Designing a minibinder against tick tRNA-specific adenosine deaminase 2

The target is tRNA-specific adenosine deaminase 2 from Ixodidae, the hard ticks, and this sequence may represent just one domain of it: MITAPSDPTGRDMADDATVDDDNGMDACFQLAEEALAAGEVPVGCVMFYAGQVIARGRNRVNKTKNACRHAEMDCVDQVLDWCAERGLDTGEVFRGVSVFVTVEPCIMCAAALDSLRVSRVVFGCPNERFGGVGSVLDVLRGTGGRTVVVAGVRAERAVNLLKEFYMGENPNAPVPKSKANRVLQTQR

The starting design is a helical minibinder of 94 residues: NLFDELDKLSPGDQLLALIKLFEQLPYFDNKEEVFKEILRFAKKLDKYRKIIFKAFLLHYAYEADGEEKEYAKKALKELEDDDDDFDDFYDLFN

Predicted starting complex, target first:
Amino acid sequence: MITAPSDPTGRDMADDATVDDDNGMDACFQLAEEALAAGEVPVGCVMFYAGQVIARGRNRVNKTKNACRHAEMDCVDQVLDWCAERGLDTGEVFRGVSVFVTVEPCIMCAAALDSLRVSRVVFGCPNERFGGVGSVLDVLRGTGGRTVVVAGVRAERAVNLLKEFYMGENPNAPVPKSKANRVLQTQR
Amino acid sequence: NLFDELDKLSPGDQLLALIKLFEQLPYFDNKEEVFKEILRFAKKLDKYRKIIFKAFLLHYAYEADGEEKEYAKKALKELEDDDDDFDDFYDLFN
Repeated sequence: MITAPSDPTGRDMADDATVDDDNGMDACFQLAEEALAAGEVPVGCVMFYAGQVIARGRNRVNKTKNACRHAEMDCVDQVLDWCAERGLDTGEVFRGVSVFVTVEPCIMCAAALDSLRVSRVVFGCPNERFGGVGSVLDVLRGTGGRTVVVAGVRAERAVNLLKEFYMGENPNAPVPKSKANRVLQTQR
Repeated sequence: NLFDELDKLSPGDQLLALIKLFEQLPYFDNKEEVFKEILRFAKKLDKYRKIIFKAFLLHYAYEADGEEKEYAKKALKELEDDDDDFDDFYDLFN
């Protein structure tokens, strides 16, 4: 049983990190499973602010070669709309945002999240080829560590989803998913 | 024209359309004109949607081998903003 937060008001993520990390990762794994069911790379992302999910994104880059859009940036766009609808200061909201994503953000997404000064990034498995939060580069820790990083949360589950996706592509044909894989492979 | 139709879209849809246009740039006969229009419209994006677009462009500036690499580098320079921490990060790749 996870203990209740000691003080949920006036929130910094330090007050309730472990419980919110599990809840955030559950939500993004649900999105990753939806992407898998749709025949897409199973990456899910949610953004948490003030105890609630305010953005949900998943990878949707399997249908044409003209999509280089990661779940994280879809979530950023949603947070912008969420702030505008409520008249909130965008910069202050992002500084209170926790990002949950099933796979380590790529270098470019990590750079964007760093420039937005998000409070926390929690991820599942490493992105060994393009990861910007420890695998290839560590964008979020290289300038003083102003973003809290929690790696490896349910990493085995994240890996298993990716394996299921690639085995689904491979059993009857050796050809990988052409559009999404080409875009991701050119992104180092 | 096509860019007049962009003005009718939500900010998020405008951003998506610009990304798609940039990806299709090699297929335009008048690609220099299309590129200039992409830049003109991108300069009108709000600060945060510019950050998203710059992250997209940085992917091409870092990883591409063709003319889209040079277009992405030029676009990043044209979109520099004194109020944007992302531009400091871009300098690490130049």

The site is largely helical. The target offers hydrophobic side chains at Met73, Val76 and Leu80, another group at Ile107, Met108, Ala111, Ala112 and Leu116, and more at Val136, Leu137 and Val139. Alongside them are a loop running from Lys65 to Arg69 and charged residues such as Asp77, Asp114, Arg117 and Arg129. All structures and binding effects here are computed predictions, not experimental measurements. Each trial makes one or more replacements in the baseline, meaning the best design so far, and is judged against it.

The first trial combines Y27W in the binder's helix 2 with Y48I in helix 4, and it ranks worse than the starting design. One replacement enlarges an aromatic ring, and the other trades a ring for a branched aliphatic side chain. Neither design can be placed on the target with confidence, so there are no reliable contacts to explain the difference. The starting design remains the baseline.

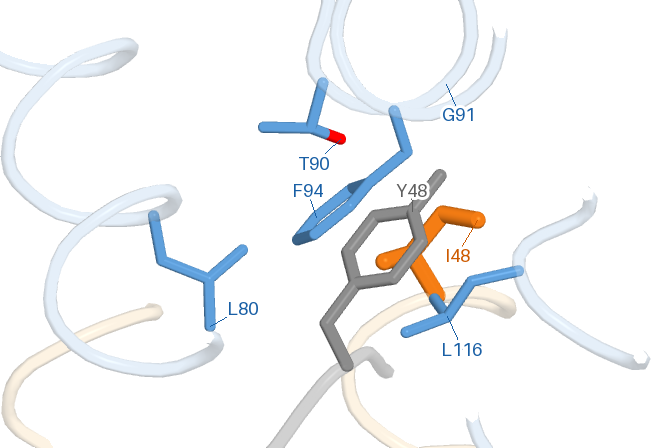
Y48I, with the old side chain in gray, the new one in orange, and target residues Leu80, Thr90, Gly91, Phe94 and Leu116 in blue. Each close-up shows one of several predicted models, with close polar atoms joined by dashes; the text goes by what most predictions agree on, which may be fewer bonds.

Next, D46E in a binder loop is paired with Y62S in helix 4, and the result comes out behind in the prediction. The loop keeps its negative charge on a longer side chain, while the helix gives up a broad aromatic surface for a small polar group. The placement is still uncertain, and the loss cannot be assigned to either replacement. Both are dropped.

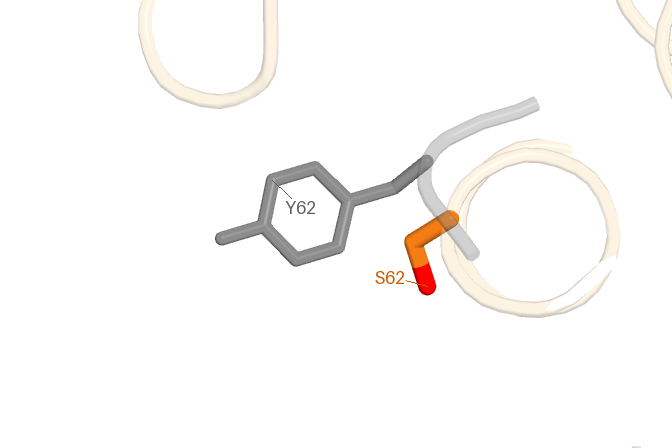
Y62S, with the old binder laid onto the new pose and no target residue near enough to draw.

L58F and E63Q, both in helix 4, together give a better predicted binder. There is now a pose to inspect: the binder's Phe58 rests against Ile107 and Leu137 of the target, while Gln63 just grazes the target's Ile107, Arg129 and Phe130. A phenyl ring against branched hydrophobic side chains makes a plausible anchor, but removing the charge at position 63 may matter too, and this trial cannot separate the two. Both enter the baseline.

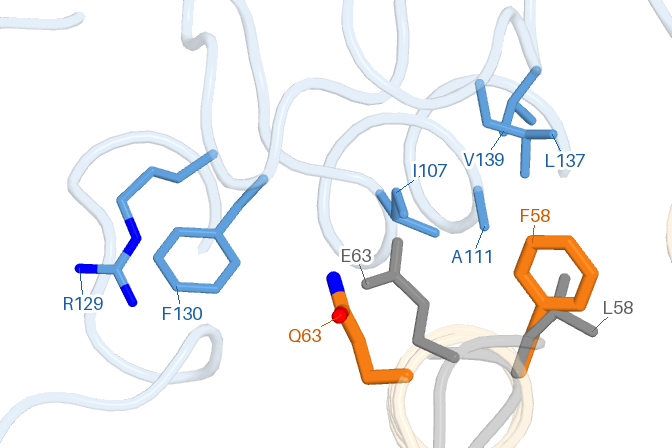
L58F and E63Q, with the old binder laid onto the new pose, beside target residues Ile107, Ala111, Arg129, Phe130, Leu137 and Val139.

I52L, in the same helix, is predicted to be helpful. The binder's Ile52 only brushes target residues Met73, Val76 and Met108, whereas leucine settles against Met73 and Val76. Elsewhere, the binder's Leu92 gains contact with the target's Thr143. Since leucine and isoleucine are isomers, the likely explanation is shape: moving the branch one carbon outward seems to fit this patch better, and leucine is also generally more comfortable in a helix. Leu52 is kept.

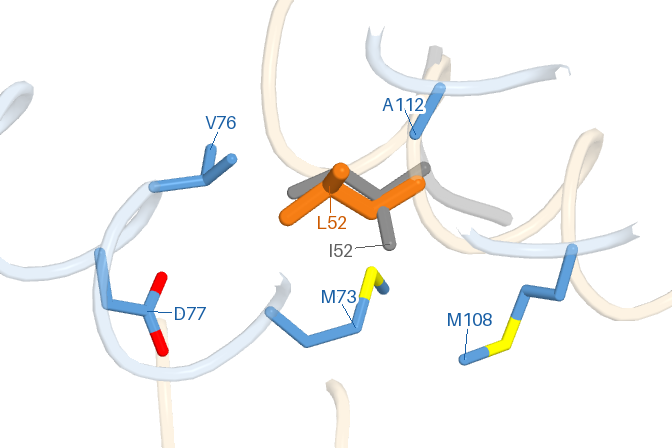
I52L with target residues Met73, Val76, Asp77, Met108 and Ala112.

One turn further along helix 4, F56D is predicted to diminish binding sharply. In the baseline, the binder's Phe56 lies against the target's Met108; with aspartate there, the binder no longer has a dependable placement. A short carboxylate cannot supply the ring's nonpolar surface, and stripping water from it beside a methionine would probably be costly. Phe56 stays.

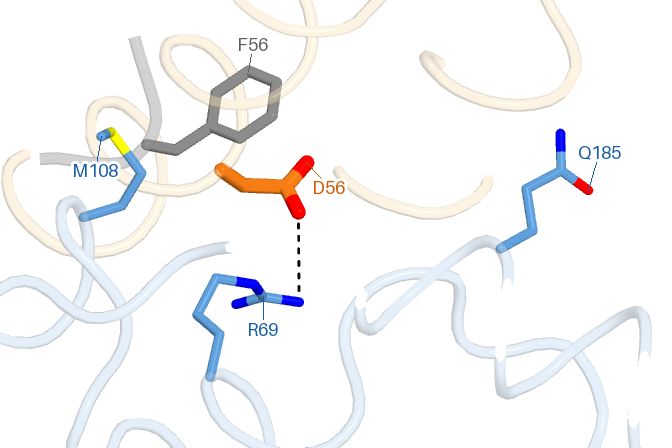
F56D with target residues Arg69, Met108 and Gln185.

The trial combining Q24D in helix 2 with Y48E in helix 4 ranks about level with the baseline. Binder position 24 makes no persistent contact in either form. Glu48 lies against the same target residues as Tyr48, namely Leu80, Thr90 and Leu116, and adds a hydrogen bond to Thr90. The pose also shifts, bringing the binder's Phe58 onto the target's Ala111 and taking Leu92 off the target's Thr143. Glutamate's methylenes may stand in for part of the ring, with the other changes roughly cancelling. Neither replacement is carried forward.

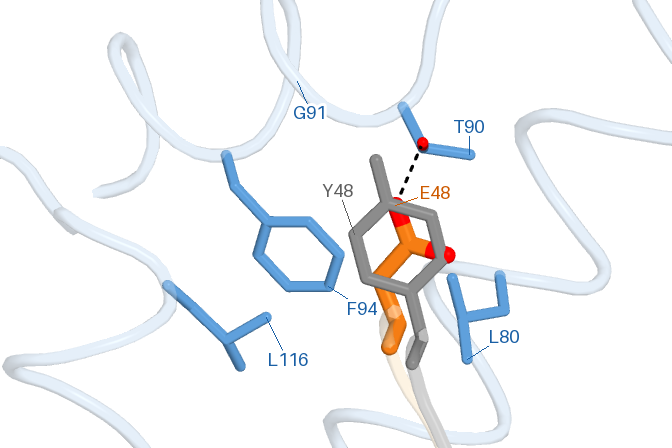
Y48E with target residues Leu80, Thr90, Gly91, Phe94 and Leu116.

H59Q, also in helix 4, comes out ahead in the prediction. The binder's His59 sits against target residues Cys106, Ile107 and Met108 and forms a hydrogen bond to the Met108 backbone. Glutamine keeps the packing with Ile107 and Met108 and bonds to the backbone of both. Its flexible amide may meet this stretch of main chain more easily than a rigid imidazole does. The gain comes even though the binder's Phe56 and Leu92 lose their respective contacts with the target's Met108 and Thr143. Gln59 joins the baseline.

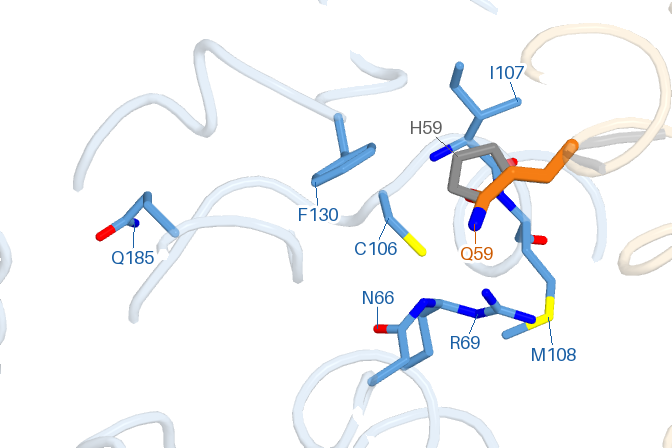
H59Q among target residues including Cys106, Ile107, Met108 and Phe130.

Y48H in helix 4 and F89T in helix 6 together make a far poorer predicted binder. In the baseline, Tyr48 covers the target's Leu80, Thr90 and Leu116 and forms a hydrogen bond to its Gly91 backbone, while Phe89 lies across the target's Ala111, Asp114, Val139 and Thr143. With smaller, more polar side chains at both positions, no convincing pose remains. Weakening two packing regions at once is a reasonable explanation, although either replacement could account for most of the damage. Both are discarded.

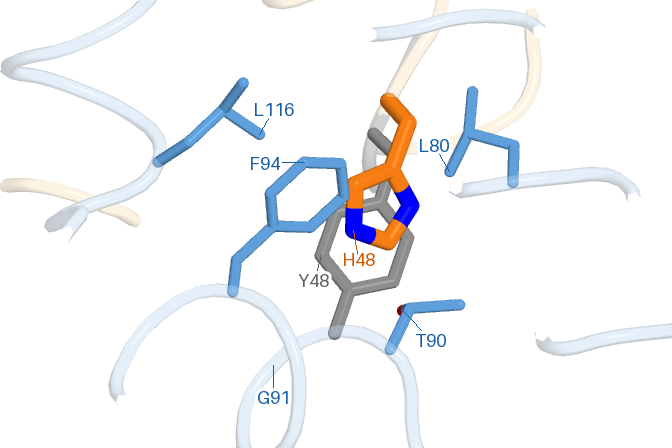
Y48H with target residues Leu80, Thr90, Gly91, Phe94 and Leu116.

D88H, in helix 6, is predicted to boost binding. The binder gives up a salt bridge from Asp88 to the target's Arg146, and the histidine makes only glancing contact with target residues Asp114, Thr143 and Arg146. That local exchange does not explain the gain. Over in helix 4, however, Phe56 regains the target's Met108 and Phe58 picks up its Ala111. Releasing the salt bridge may let those rings seat better, and His88 is retained.

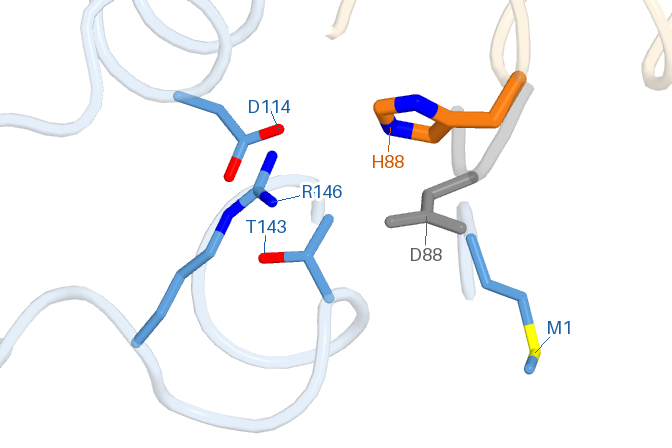
D88H with target residues Met1, Asp114, Thr143 and Arg146.

Back in helix 4, F58E is predicted to be very harmful. The binder's Phe58 by now nestles against Ile107, Ala111 and Leu137 of the target, and the glutamate variant cannot be positioned reliably. None of those target side chains can compensate a charge, so this position probably needs a nonpolar occupant. Binder position 48 differs in that glutamate there has a threonine to bond with. The baseline keeps Phe58.

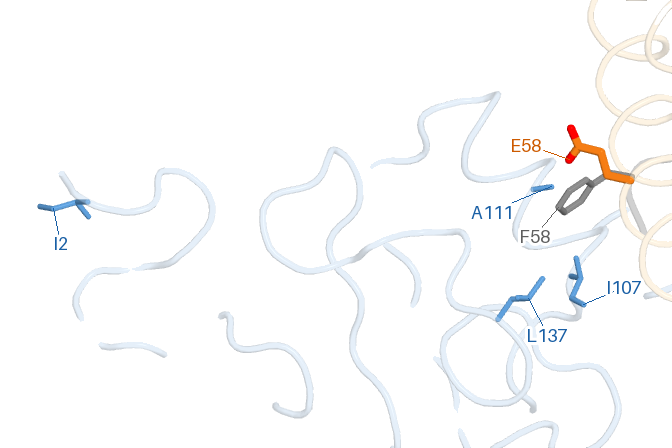
F58E with target residues Ile2, Ile107, Ala111 and Leu137.

The next trial pairs L16D in helix 2 with Y60R in helix 4, and it ranks better. The binder's Leu16 makes a backbone hydrogen bond to the target's Asn66, whereas Asp16 forms a salt bridge with Arg69 in the same loop. Tyr60 has no lasting contact, and Arg60 only skims the target's Ala67. Meanwhile the binder's Gln63 leaves the target's Phe130 to rest on Ile107 and bond to the Arg129 backbone, and the binder's Gln59 loses its hydrogen bonds to the target's main chain. The salt bridge is an appealing explanation, but neither replacement is tested alone. Both are carried forward.

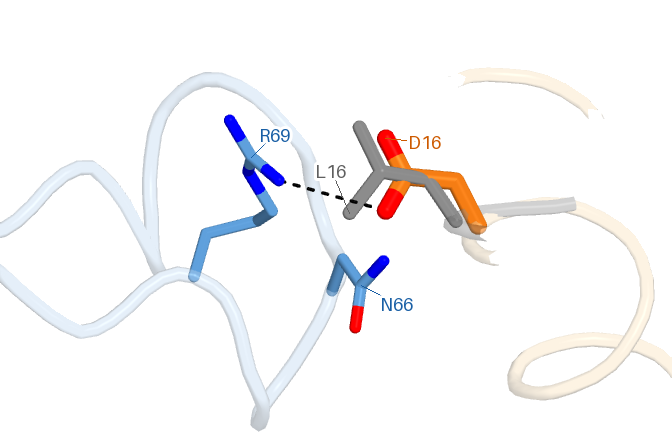
L16D with target residues Asn66 and Arg69.

L92Y, in helix 6, is predicted to be harmless but brings no clear gain. The binder's Leu92 hardly reaches the target's Leu137, while the longer tyrosine makes fuller contact with it. So close to the binder's C-terminus, the added packing may be too peripheral to matter. The baseline stays as it is.

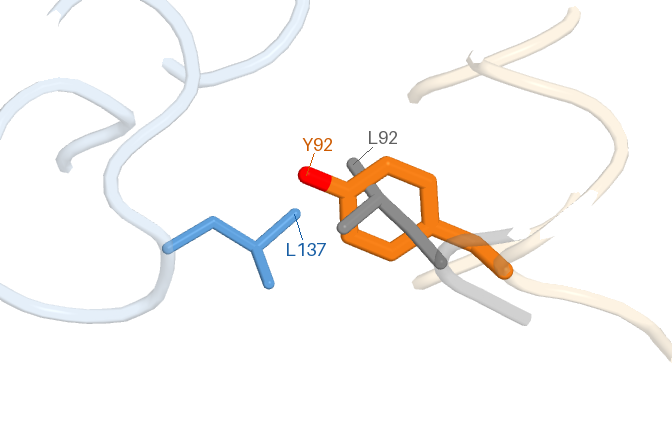
L92Y with target residue Leu137.

F58W, in helix 4, comes out behind in the prediction. Tryptophan keeps the phenylalanine's contacts with target residues Ile107, Ala111 and Leu137 and extends to Val139, but the binder's Gln63 loses its hydrogen bond to the target's Arg129 backbone. The bulkier indole may nudge the helix enough to spoil the fit further along. Taken with the glutamate result, this suggests that size matters here as well as hydrophobicity. Phe58 remains.

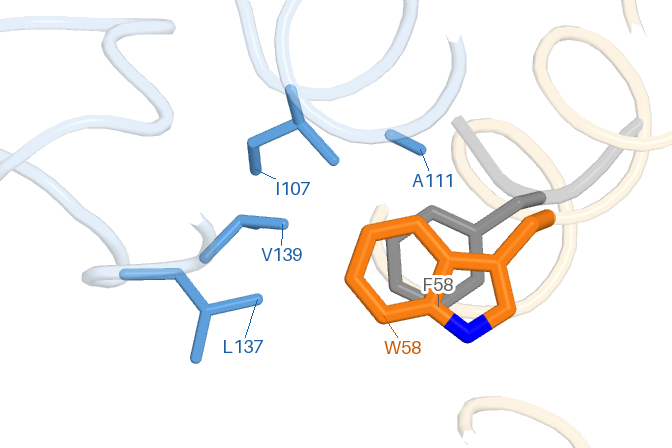
F58W with target residues Ile107, Ala111, Leu137 and Val139.

With E23Y in helix 2, the ranking is essentially unchanged. The binder's Glu23 makes only slight contact with the target's Ala67, and tyrosine finds no consistent partner, although the binder's His88 gains packing against the target's Thr143. Position 23 appears to sit at the fringe of the interface, where neither side chain contributes much. The replacement is not adopted.

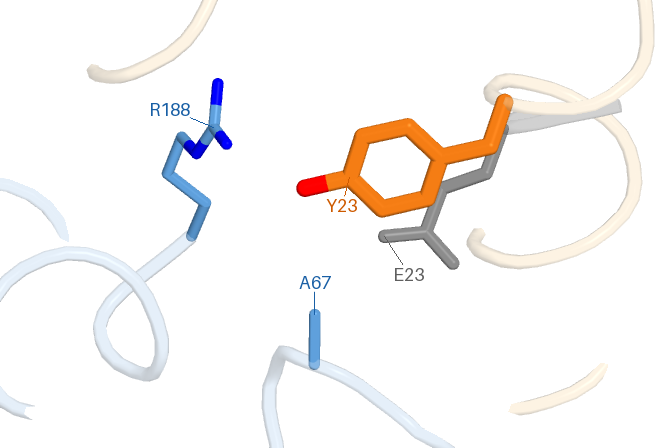
E23Y with target residues Ala67 and Arg188.

F86S, in helix 6, comes out about even in the prediction. The binder's Phe86 merely brushes the target's Ser115, and serine holds no regular contact. Nearby, the binder's Asp85 loses its salt bridge to the target's Arg117, and the target's Asp114 loses both a hydrogen bond from His88 and packing from Phe89. The contacts do not show what, if anything, offsets these losses; they may simply be of modest value. Phe86 is left in place.

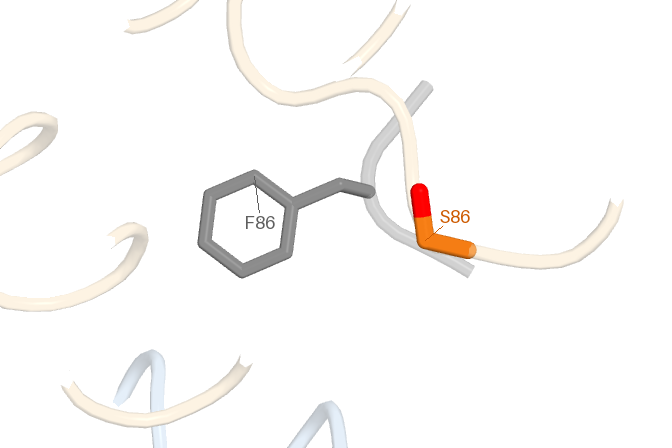
F86S, with the old binder laid onto the new pose and no target residue near enough to draw.

The best design overall carries L16D, I52L, L58F, H59Q, Y60R, E63Q and D88H. It ranks far better than the starting design and has a confidently predicted interface. Its sequence is: NLFDELDKLSPGDQLDALIKLFEQLPYFDNKEEVFKEILRFAKKLDKYRKILFKAFLFQRAYQADGEEKEYAKKALKELEDDDDDFDHFYDLFN

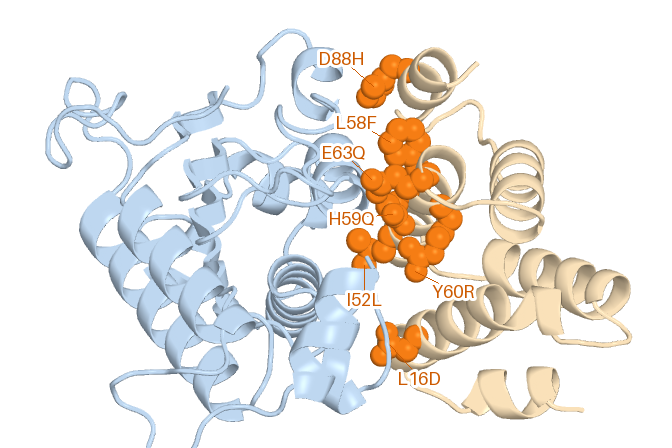
The whole final complex, with the target in pale blue, the binder in pale orange, and side chains that differ from the start as orange spheres.

What the predictions favor against this target is, above all, a helix with a well-fitted, mostly hydrophobic face. On the binder's helix 4, that means leucine at 52 against the target's Met73 and Val76, phenylalanine at 56 against its Cys68 and Met108, and phenylalanine at 58 against its Ile107, Ala111 and Leu137. The binder's small Ala55, never varied, sits against the target's Met108, Ala111 and Ala112. Binder residues Tyr48, Tyr62 and Phe89 extend the packing toward the target's Leu80, Val136 and Val139 respectively. These three are only changed in paired replacements, so their individual worth is uncertain, and position 48 appears to tolerate glutamate.

Around that face, the predictions favor glutamine at binder position 59, beside the target's Ile107 and Met108, and histidine over aspartate at 88, near the target's Asp114 and Gly142. The best design also bonds Gln63 to the target's Arg129 backbone and pairs its Asp16, Arg49 and Asp85 with the target's Arg69, Asp77 and Arg117 respectively, though the last pairing seems dispensable. Binder positions 23, 86 and 92 show little preference among the residues tried. The things to avoid for predicted binding are an acidic side chain at 56 or 58, a ring as large as tryptophan at 58, and smaller polar residues at 48 and 89 together.